The target is a winged helix-turn-helix transcriptional regulator from Candidatus Limadaptatus.

Target sequence: MEEKKFISICKALGDNNRMKIVKMLKKGSLCANDILKHLDCSQPTLSYHMKLLVESGIVRSRKQGLWTFYTVDRRVADNFAAHIVNVCTPAEELAKDADPAK

Starting nanobody binder, numbered sequentially along the chain: QVQLVESGGGSVQAGGSLRLSCAASGSISSLSDMGWFRQAPGKEREGVAALNVGTGKTYYADSVKGRFTVSLDNAKNTVYLQMNSLKPEDTALYYCAADDKNNETVYGYFDISYWGQGTQVTVSA

In silico complex, binder last:
Amino acid sequence: MEEKKFISICKALGDNNRMKIVKMLKKGSLCANDILKHLDCSQPTLSYHMKLLVESGIVRSRKQGLWTFYTVDRRVADNFAAHIVNVCTPAEELAKDADPAK
Amino acid sequence: QVQLVESGGGSVQAGGSLRLSCAASGSISSLSDMGWFRQAPGKEREGVAALNVGTGKTYYADSVKGRFTVSLDNAKNTVYLQMNSLKPEDTALYYCAADDKNNETVYGYFDISYWGQGTQVTVSA
């Protein structure tokens, strides 16, 4: 995963409301009105949150008429999780006995 | 750009019917979807009905299914909302809305490309 995209996803998920939104999407696709029913925020505030989630790539949007539906991008989420593991893994464990010139 | 002009609002008794019209002009070839939103006093603006201009597929809010019909006259670039079996809770300011094929920033209704001025529908008990 590109580092710039990884940081963007970290920033998008680093908010209480945006994490709550992502957890709601575990059920599948939801539209903005469905999400609003469970948040204490205005539609413009939700639009801002969804903008950040979609622009990071962790959430995809799809229009049906004039409604917008949201879902978690599973491929992006899986790549993000793998990237966290890699970033947090000590160099000696990644090498698997392959010493890079030492 | 695109201009949307609504007409057909008014007052009617419960059980009655109204037909709203929205004429589109300007760069209308760029539109992907057209439809209707409404806003009652003290409530958030909500989607009512919409259609995809290219496919003709229609979409409705659950509260209006079976009572409202959205349609498009391609020759006149006019979208209609036929409202039957009207109820007092349908009382609202009705807005025509249209979205551009290239509008990739829609995250809620605030981001929809084009809006009409609104036409009032009042349904008395």
């Amino acid at each position: 995963m590109e580092e710039k995209k990884f940081i963007s996803i970290c920033k998008a998920l680093g908010d209480n409301n945006r994490m709550k939104i992502v957890k709601m999407l575990k059920k599948g696709s939801l539209c903005a009105n469905d999400i609003l029913k469970h948040l204490d925020c205005s539609q413009p505030t939700l639009s801002y949150h969804m903008k950040l989630l979609v622009e990071s790539g962790i959430v995809r949007s799809r229009k049906q008429g004039l409604w917008t539906f949201y879902t978690v991008d599973r491929r992006v989420a899986d790549n993000f999780a793998a990237h966290i593991v890699n970033v947090c893994t000590p160099a000696e464990e990644l090498a698997k006995d392959a010493d890079p010139a030492k | 750009q695109v201009q949307l002009v609504e007409s057909g609002g008014g007052s009617v008794q419960a059980g009655g019917s109204l037909r709203l019209s929205c004429a589109a002009s300007g760069s209308i070839s760029s539109l992907s979807d057209m439809g209707w939103f409404r806003q009652a006093p003290g409530k958030e603006r909500e989607g009512v009905a919409a259609l995809n201009v290219g496919t003709g597929k229609t979409y409705y809010a659950d509260s209006v299914k079976g009572r409202f019909t959205v349609s498009l006259d391609n020759a006149k670039n006019t979208v209609y909302l036929q409202m039957n079996s009207l109820k007092p809770e349908d009382t609202a300011l009705y807005y025509c809305a249209a979205d551009d094929k290239n509008n990739e920033t829609v995250y809620g209704y605030f981001d929809i490309s084009y809006w009409g001025q609104g036409t009032q529908v009042t349904v008395s008990a």

All effects described here are computed at the binding interface of predicted structures, and none is measured.

## Step 1: G108V

What happens when the binder's CDR3 gains a side chain through G108V?

Result: The mutation is computed to be favorable and joins the baseline. Gly108 only grazes the target's Gln43, Ser47 and Tyr70, whereas valine packs against Ala32, Gln43, Leu46 and Ser47. Its branched, nonpolar side chain probably fills space that glycine leaves empty against these helices.

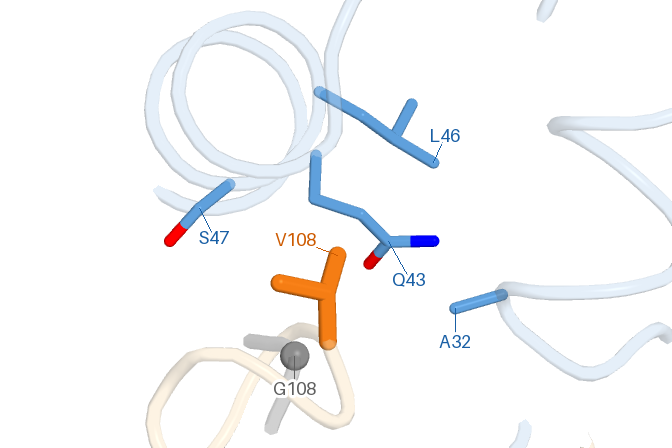
G108V beside target Ala32, Gln43, Leu46 and Ser47, with the old side chain gray, the new orange and the target blue. These views use one predicted model apiece and draw its polar contacts as dashes; the text counts only contacts that most of the models share.

## Step 2: Y107W, V108Q, Y109S

How does CDR3 respond to Y107W, V108Q and Y109S together?

Result: The trio is computed to be strongly unfavorable. In the baseline, binder Tyr107 lies against target Ser47, Met50, Lys51, Val54 and Tyr70, Val108 fills the adjoining space, and Tyr109 meets target Gln43. The variant has no reliable pose, and the added bulk, added polarity and lost ring cannot be judged separately.

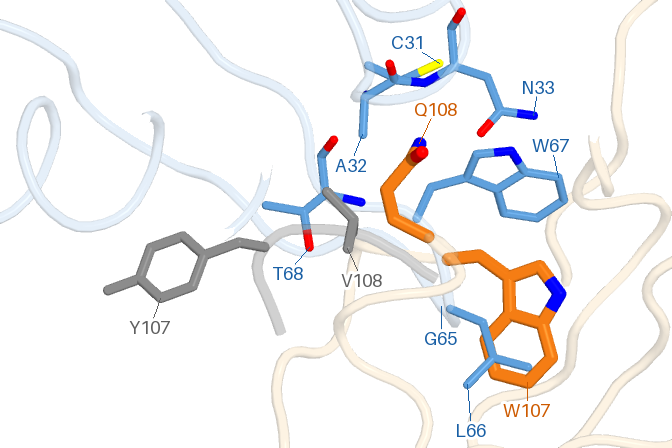
Y107W and V108Q overlaid on the baseline pose, near target Ala32, Asn33, Leu66 and Trp67.

## Step 3: Y59F, F110M, I112V

What comes of Y59F in CDR2, with F110M and I112V in CDR3?

Result: This set is computed to be highly unfavorable. Binder Tyr59 normally covers target Gln64, Gly65 and Trp67, while Phe110 meets target Gln43 and Pro44, and Ile112 meets target Leu66. Each swap looks mild, yet together they leave the binder's placement uncertain.

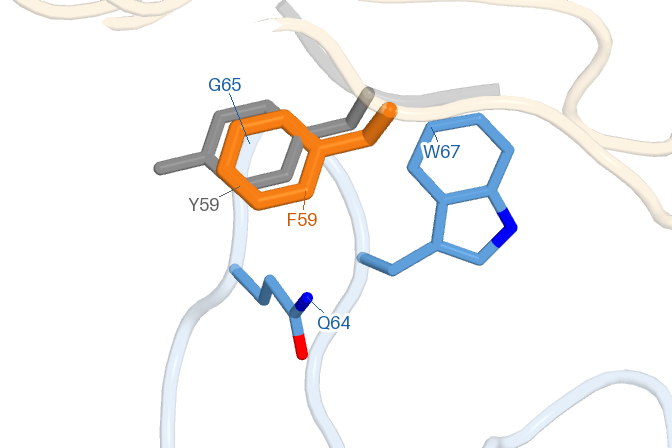
Y59F with target Gln64, Gly65 and Trp67.

## Step 4: I112L

What does I112L do on its own?

Result: It is computed to be neutral, so the baseline keeps isoleucine. Both isomers pack against the target's loop residue Leu66, suggesting that either nonpolar shape serves. A hydrogen bond appears between binder framework Glu44 and target Gln43, without a net gain.

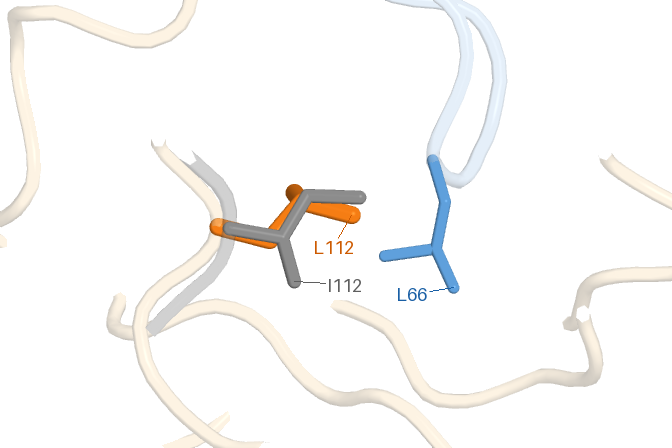
I112L next to target Leu66.

## Step 5: A50V, V106F, D111G

How does the design fare with A50V in CDR2 plus V106F and D111G in CDR3?

Result: Together they are computed to be very unfavorable. Binder Ala50 sits against target Gly65, Leu66 and Trp67, Val106 makes a backbone hydrogen bond to target Thr68, and Asp111 hydrogen-bonds to target Ser47. No dependable pose emerges for the variant. Crowding or the missing carboxylate could be responsible.

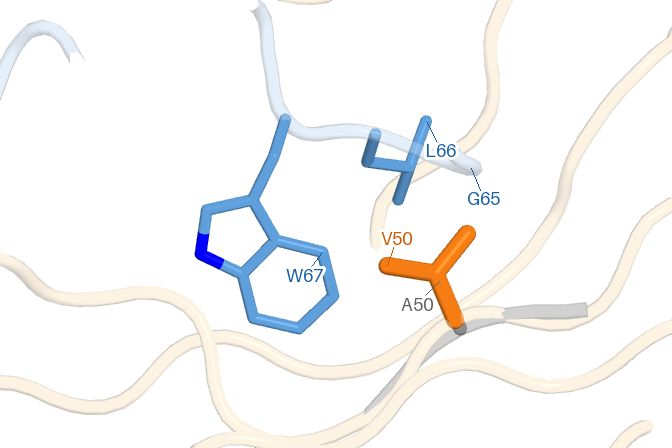
A50V superimposed on the baseline pose, with target Gly65, Leu66 and Trp67.

## Step 6: V108A

What is the effect of V108A?

Result: Alanine is computed to be unfavorable, and valine stays. Valine's packing against target Ala32, Gln43, Leu46 and Ser47 gives way to glancing contact with Ala32, Gln43 and Tyr70. Binder Glu44 gains its bond to target Gln43 and binder Phe110 reaches target Ser47, but these do not compensate. Like glycine, alanine seems too small here.

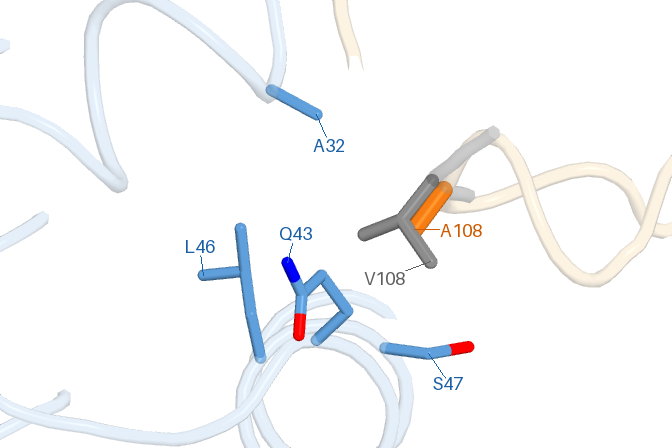
V108A among target Ala32, Gln43, Leu46 and Ser47.

## Step 7: F110L

What follows when F110L replaces a ring with an aliphatic side chain?

Result: The exchange is computed to be neutral and is not kept. Leucine meets target Gln43 and Pro44 just as phenylalanine does, and binder Glu44 again bonds to Gln43. Aromaticity appears dispensable at this position.

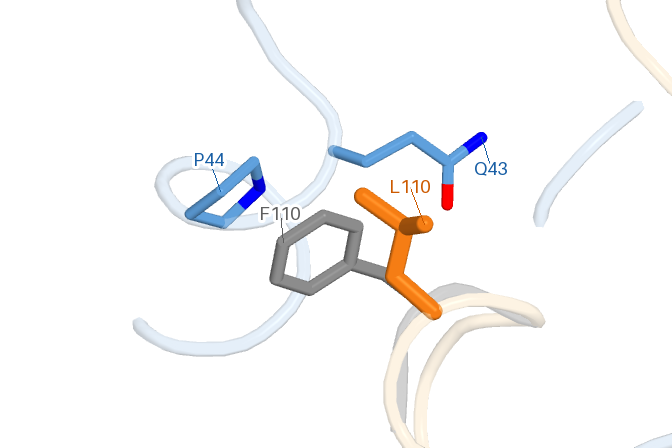
F110L beside target Gln43 and Pro44.

## Step 8: Y59T

How does Y59T play out in CDR2?

Result: Threonine is computed to be unfavorable. It keeps contact with target Trp67 but, unlike tyrosine, misses Gln64 and Gly65. Elsewhere, binder Asp33 loses its salt bridge to target Lys63, binder Ala50 leaves target Gly65, and binder Tyr107 stops packing against target Tyr70. The broad ring may therefore help seat the whole binder.

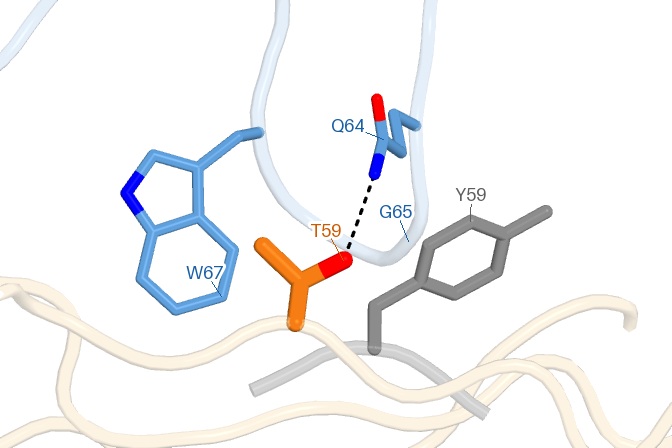
Y59T against target Gln64, Gly65 and Trp67.

## Step 9: V106L, Y109S, F110V

What do V106L, Y109S and F110V do to CDR3?

Result: The combination is computed to be strongly unfavorable. Without a credible pose, the binder's former backbone bond to target Thr68 and packing around target Gln43 and Pro44 cannot be traced. Y109S also features in step 2, which makes it a suspect, but neither step isolates it.

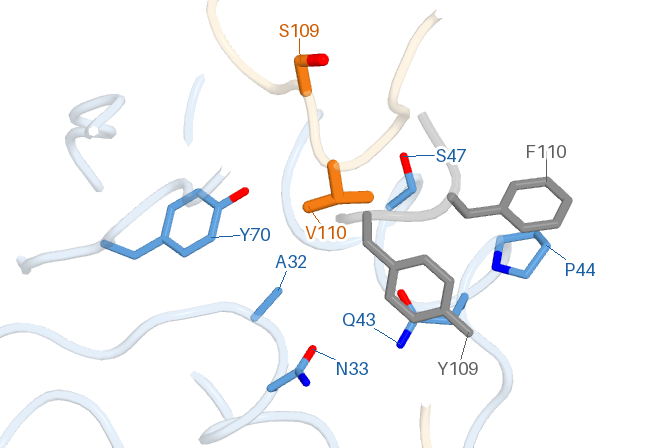
F110V and Y109S overlaid on the baseline pose, near target Asn33, Gln43, Pro44 and Ser47.

## Step 10: V108T, F110K, I112K

What if CDR3 becomes more polar through V108T, F110K and I112K?

Result: These mutations are computed to be highly unfavorable, and the binder's position becomes unclear. The original residues offer nonpolar surfaces to target partners including Leu46, Pro44 and Leu66, respectively. Burying a hydroxyl and charged groups there is plausibly costly, though each one's share is unknown.

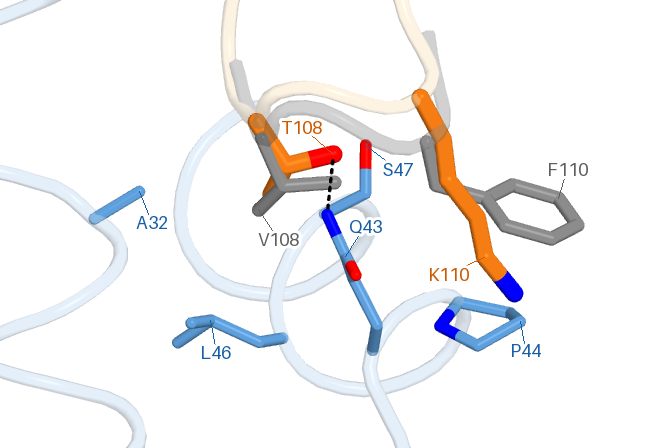
V108T and F110K with target Ala32, Gln43, Pro44, Leu46 and Ser47.

## Step 11: D33N

What happens when D33N turns an acid in CDR1 into an amide?

Result: This single mutation is computed to be very unfavorable. Binder Asp33 forms a salt bridge with target Lys63 and nestles against Gly65 and Leu66. Asparagine is similar in size but yields no trustworthy pose, suggesting that the charge matters.

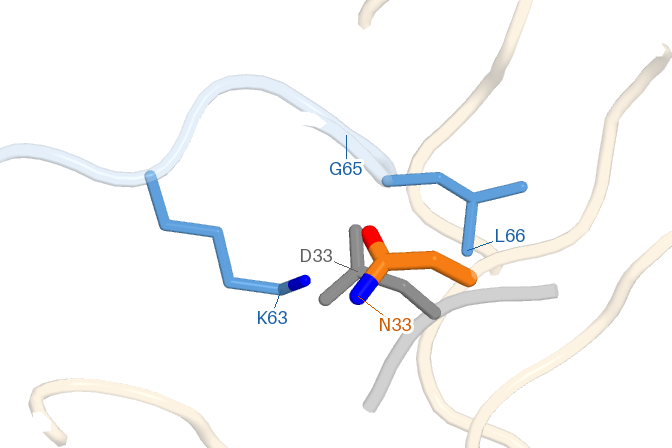
D33N near target Lys63, Gly65 and Leu66.

## Step 12: D33E

And what about D33E, which keeps the charge on a longer side chain?

Result: Glutamate is also computed to be strongly unfavorable, with no settled pose. Charge alone seems insufficient. Aspartate's shorter reach probably lets it pair with target Lys63 while fitting beside Gly65 and Leu66.

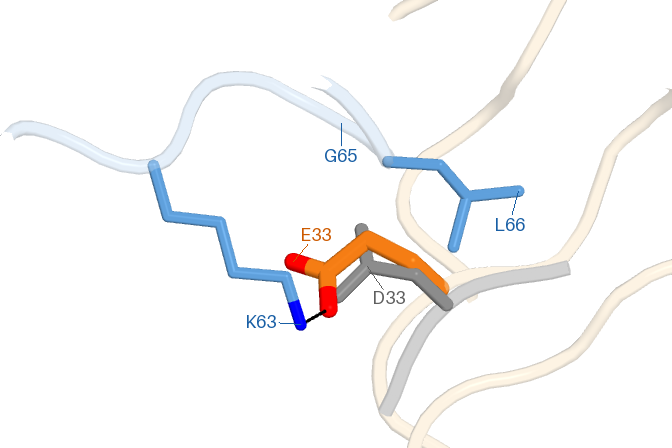
D33E near target Lys63, Gly65 and Leu66.

## Step 13: G54D, F110A, I112L

Where does G54D in CDR2 lead when combined with F110A and I112L?

Result: The set is computed to be favorable and becomes the new baseline. Binder position 54 has no consistent target contact before or after. Ala110 keeps target Gln43 but gives up Pro44, and Leu112 keeps target Leu66. Binder Glu44 bonds to target Gln43 and binder Tyr109 gains target Asn33, while binder Ala50 loses target Trp67.

A smaller residue at 110 may let CDR3 settle differently, but no mutation can take sole credit. I112L alone is neutral, and the Glu44 bond also appears in variants that do not improve.

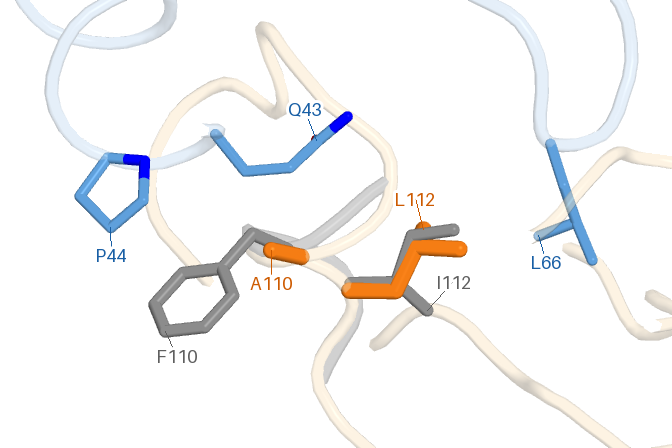
F110A and I112L with target Gln43, Pro44 and Leu66.

## Step 14: A50N, D99V, A110T

How do A50N in CDR2 and D99V and A110T in CDR3 work out?

Result: The net effect is computed to be neutral, leaving the baseline unchanged. Binder Asn50 retains target Gly65 and Leu66 and adds a hydrogen bond to Leu66's backbone. Val99 trades aspartate's salt bridge to target Lys63 for packing against Leu66, and Thr110 still meets target Gln43. Binder Glu44 and Ala61 gain packing against target Gln43 and Trp67, respectively, while Tyr109 loses target Asn33. Gains and losses may cancel.

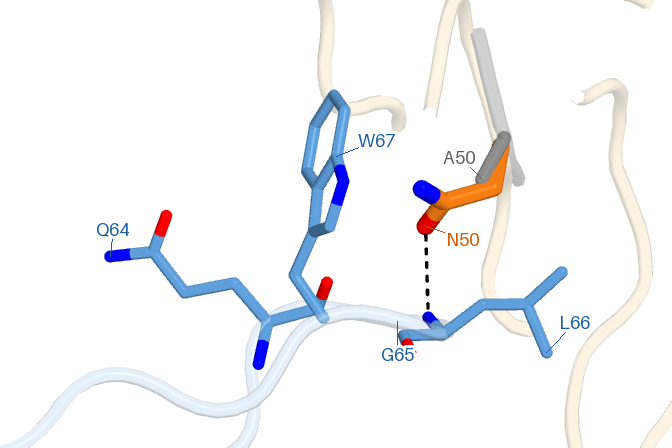
A50N beside target Gln64, Gly65, Leu66 and Trp67.

## Step 15: Y107F

What does removing a hydroxyl through Y107F do?

Result: Phenylalanine is computed to be strongly unfavorable. Yet it preserves tyrosine's packing against target Ser47, Met50, Lys51, Val54 and Tyr70, and the backbone hydrogen bond to Tyr70. Only binder Ala50's contact with target Gly65 disappears. The hydroxyl seems to matter, but the contacts do not explain why.

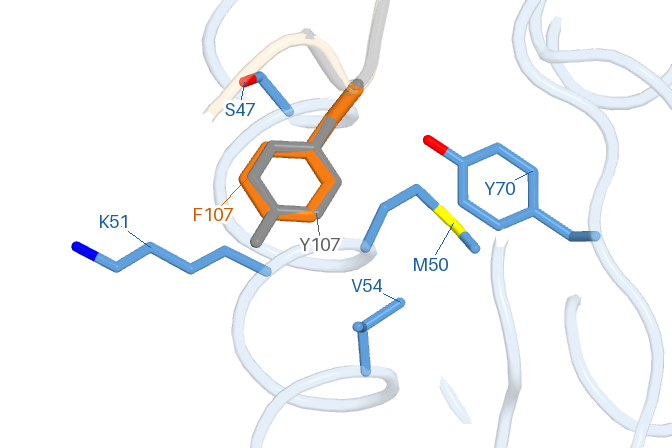
Y107F with target Ser47, Met50, Lys51, Val54 and Tyr70.

## Step 16: D54S, V108G, L112I

What is the outcome of D54S, V108G and L112I together?

Result: They are computed to be highly unfavorable. Binder position 54 still lacks a lasting contact, and Ile112 still meets target Leu66. Gly108 loses target Leu46 and merely brushes Ala32, Gln43, Ser47 and Tyr70. Binder Ala50 regains target Trp67, but Glu44 loses its bond to target Gln43. Steps 1 and 6 point to the missing valine as a likely contributor.

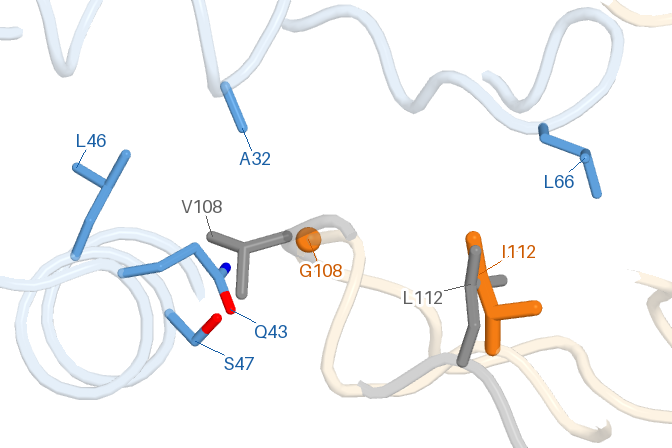
V108G and L112I with target Ala32, Gln43, Leu46, Ser47 and Leu66.

## What the predictions favor

The best design comes from step 13 and carries G54D, G108V, F110A and I112L. It is computed to be far more favorable than the start, with moderate confidence in its interface.

Final sequence: QVQLVESGGGSVQAGGSLRLSCAASGSISSLSDMGWFRQAPGKEREGVAALNVDTGKTYYADSVKGRFTVSLDNAKNTVYLQMNSLKPEDTALYYCAADDKNNETVYVYADLSYWGQGTQVTVSA

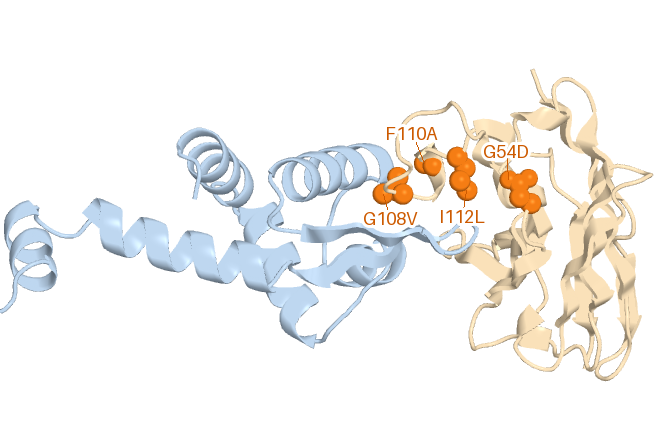
The final complex, with the target pale blue, the binder pale orange and the mutated side chains as orange spheres.

Against the target's helices, the predictions favor tyrosine at binder position 107, hydroxyl included, and valine's nonpolar bulk at 108. Along the target's Lys63 to Trp67 stretch, they favor the short, charged Asp33, the broad Tyr59, and leucine or isoleucine at 112. Binder position 110 is more permissive and needs no ring.

The binder's Phe37, Glu44, Arg45, Ala50, Asp99, Val106, Tyr109 and Asp111 complete the modelled interface, although none is tested alone. The predictions argue against shrinking binder residues 59 or 108, replacing Asp33 or Tyr107 even with close relatives, and making 108, 110 and 112 polar all at once.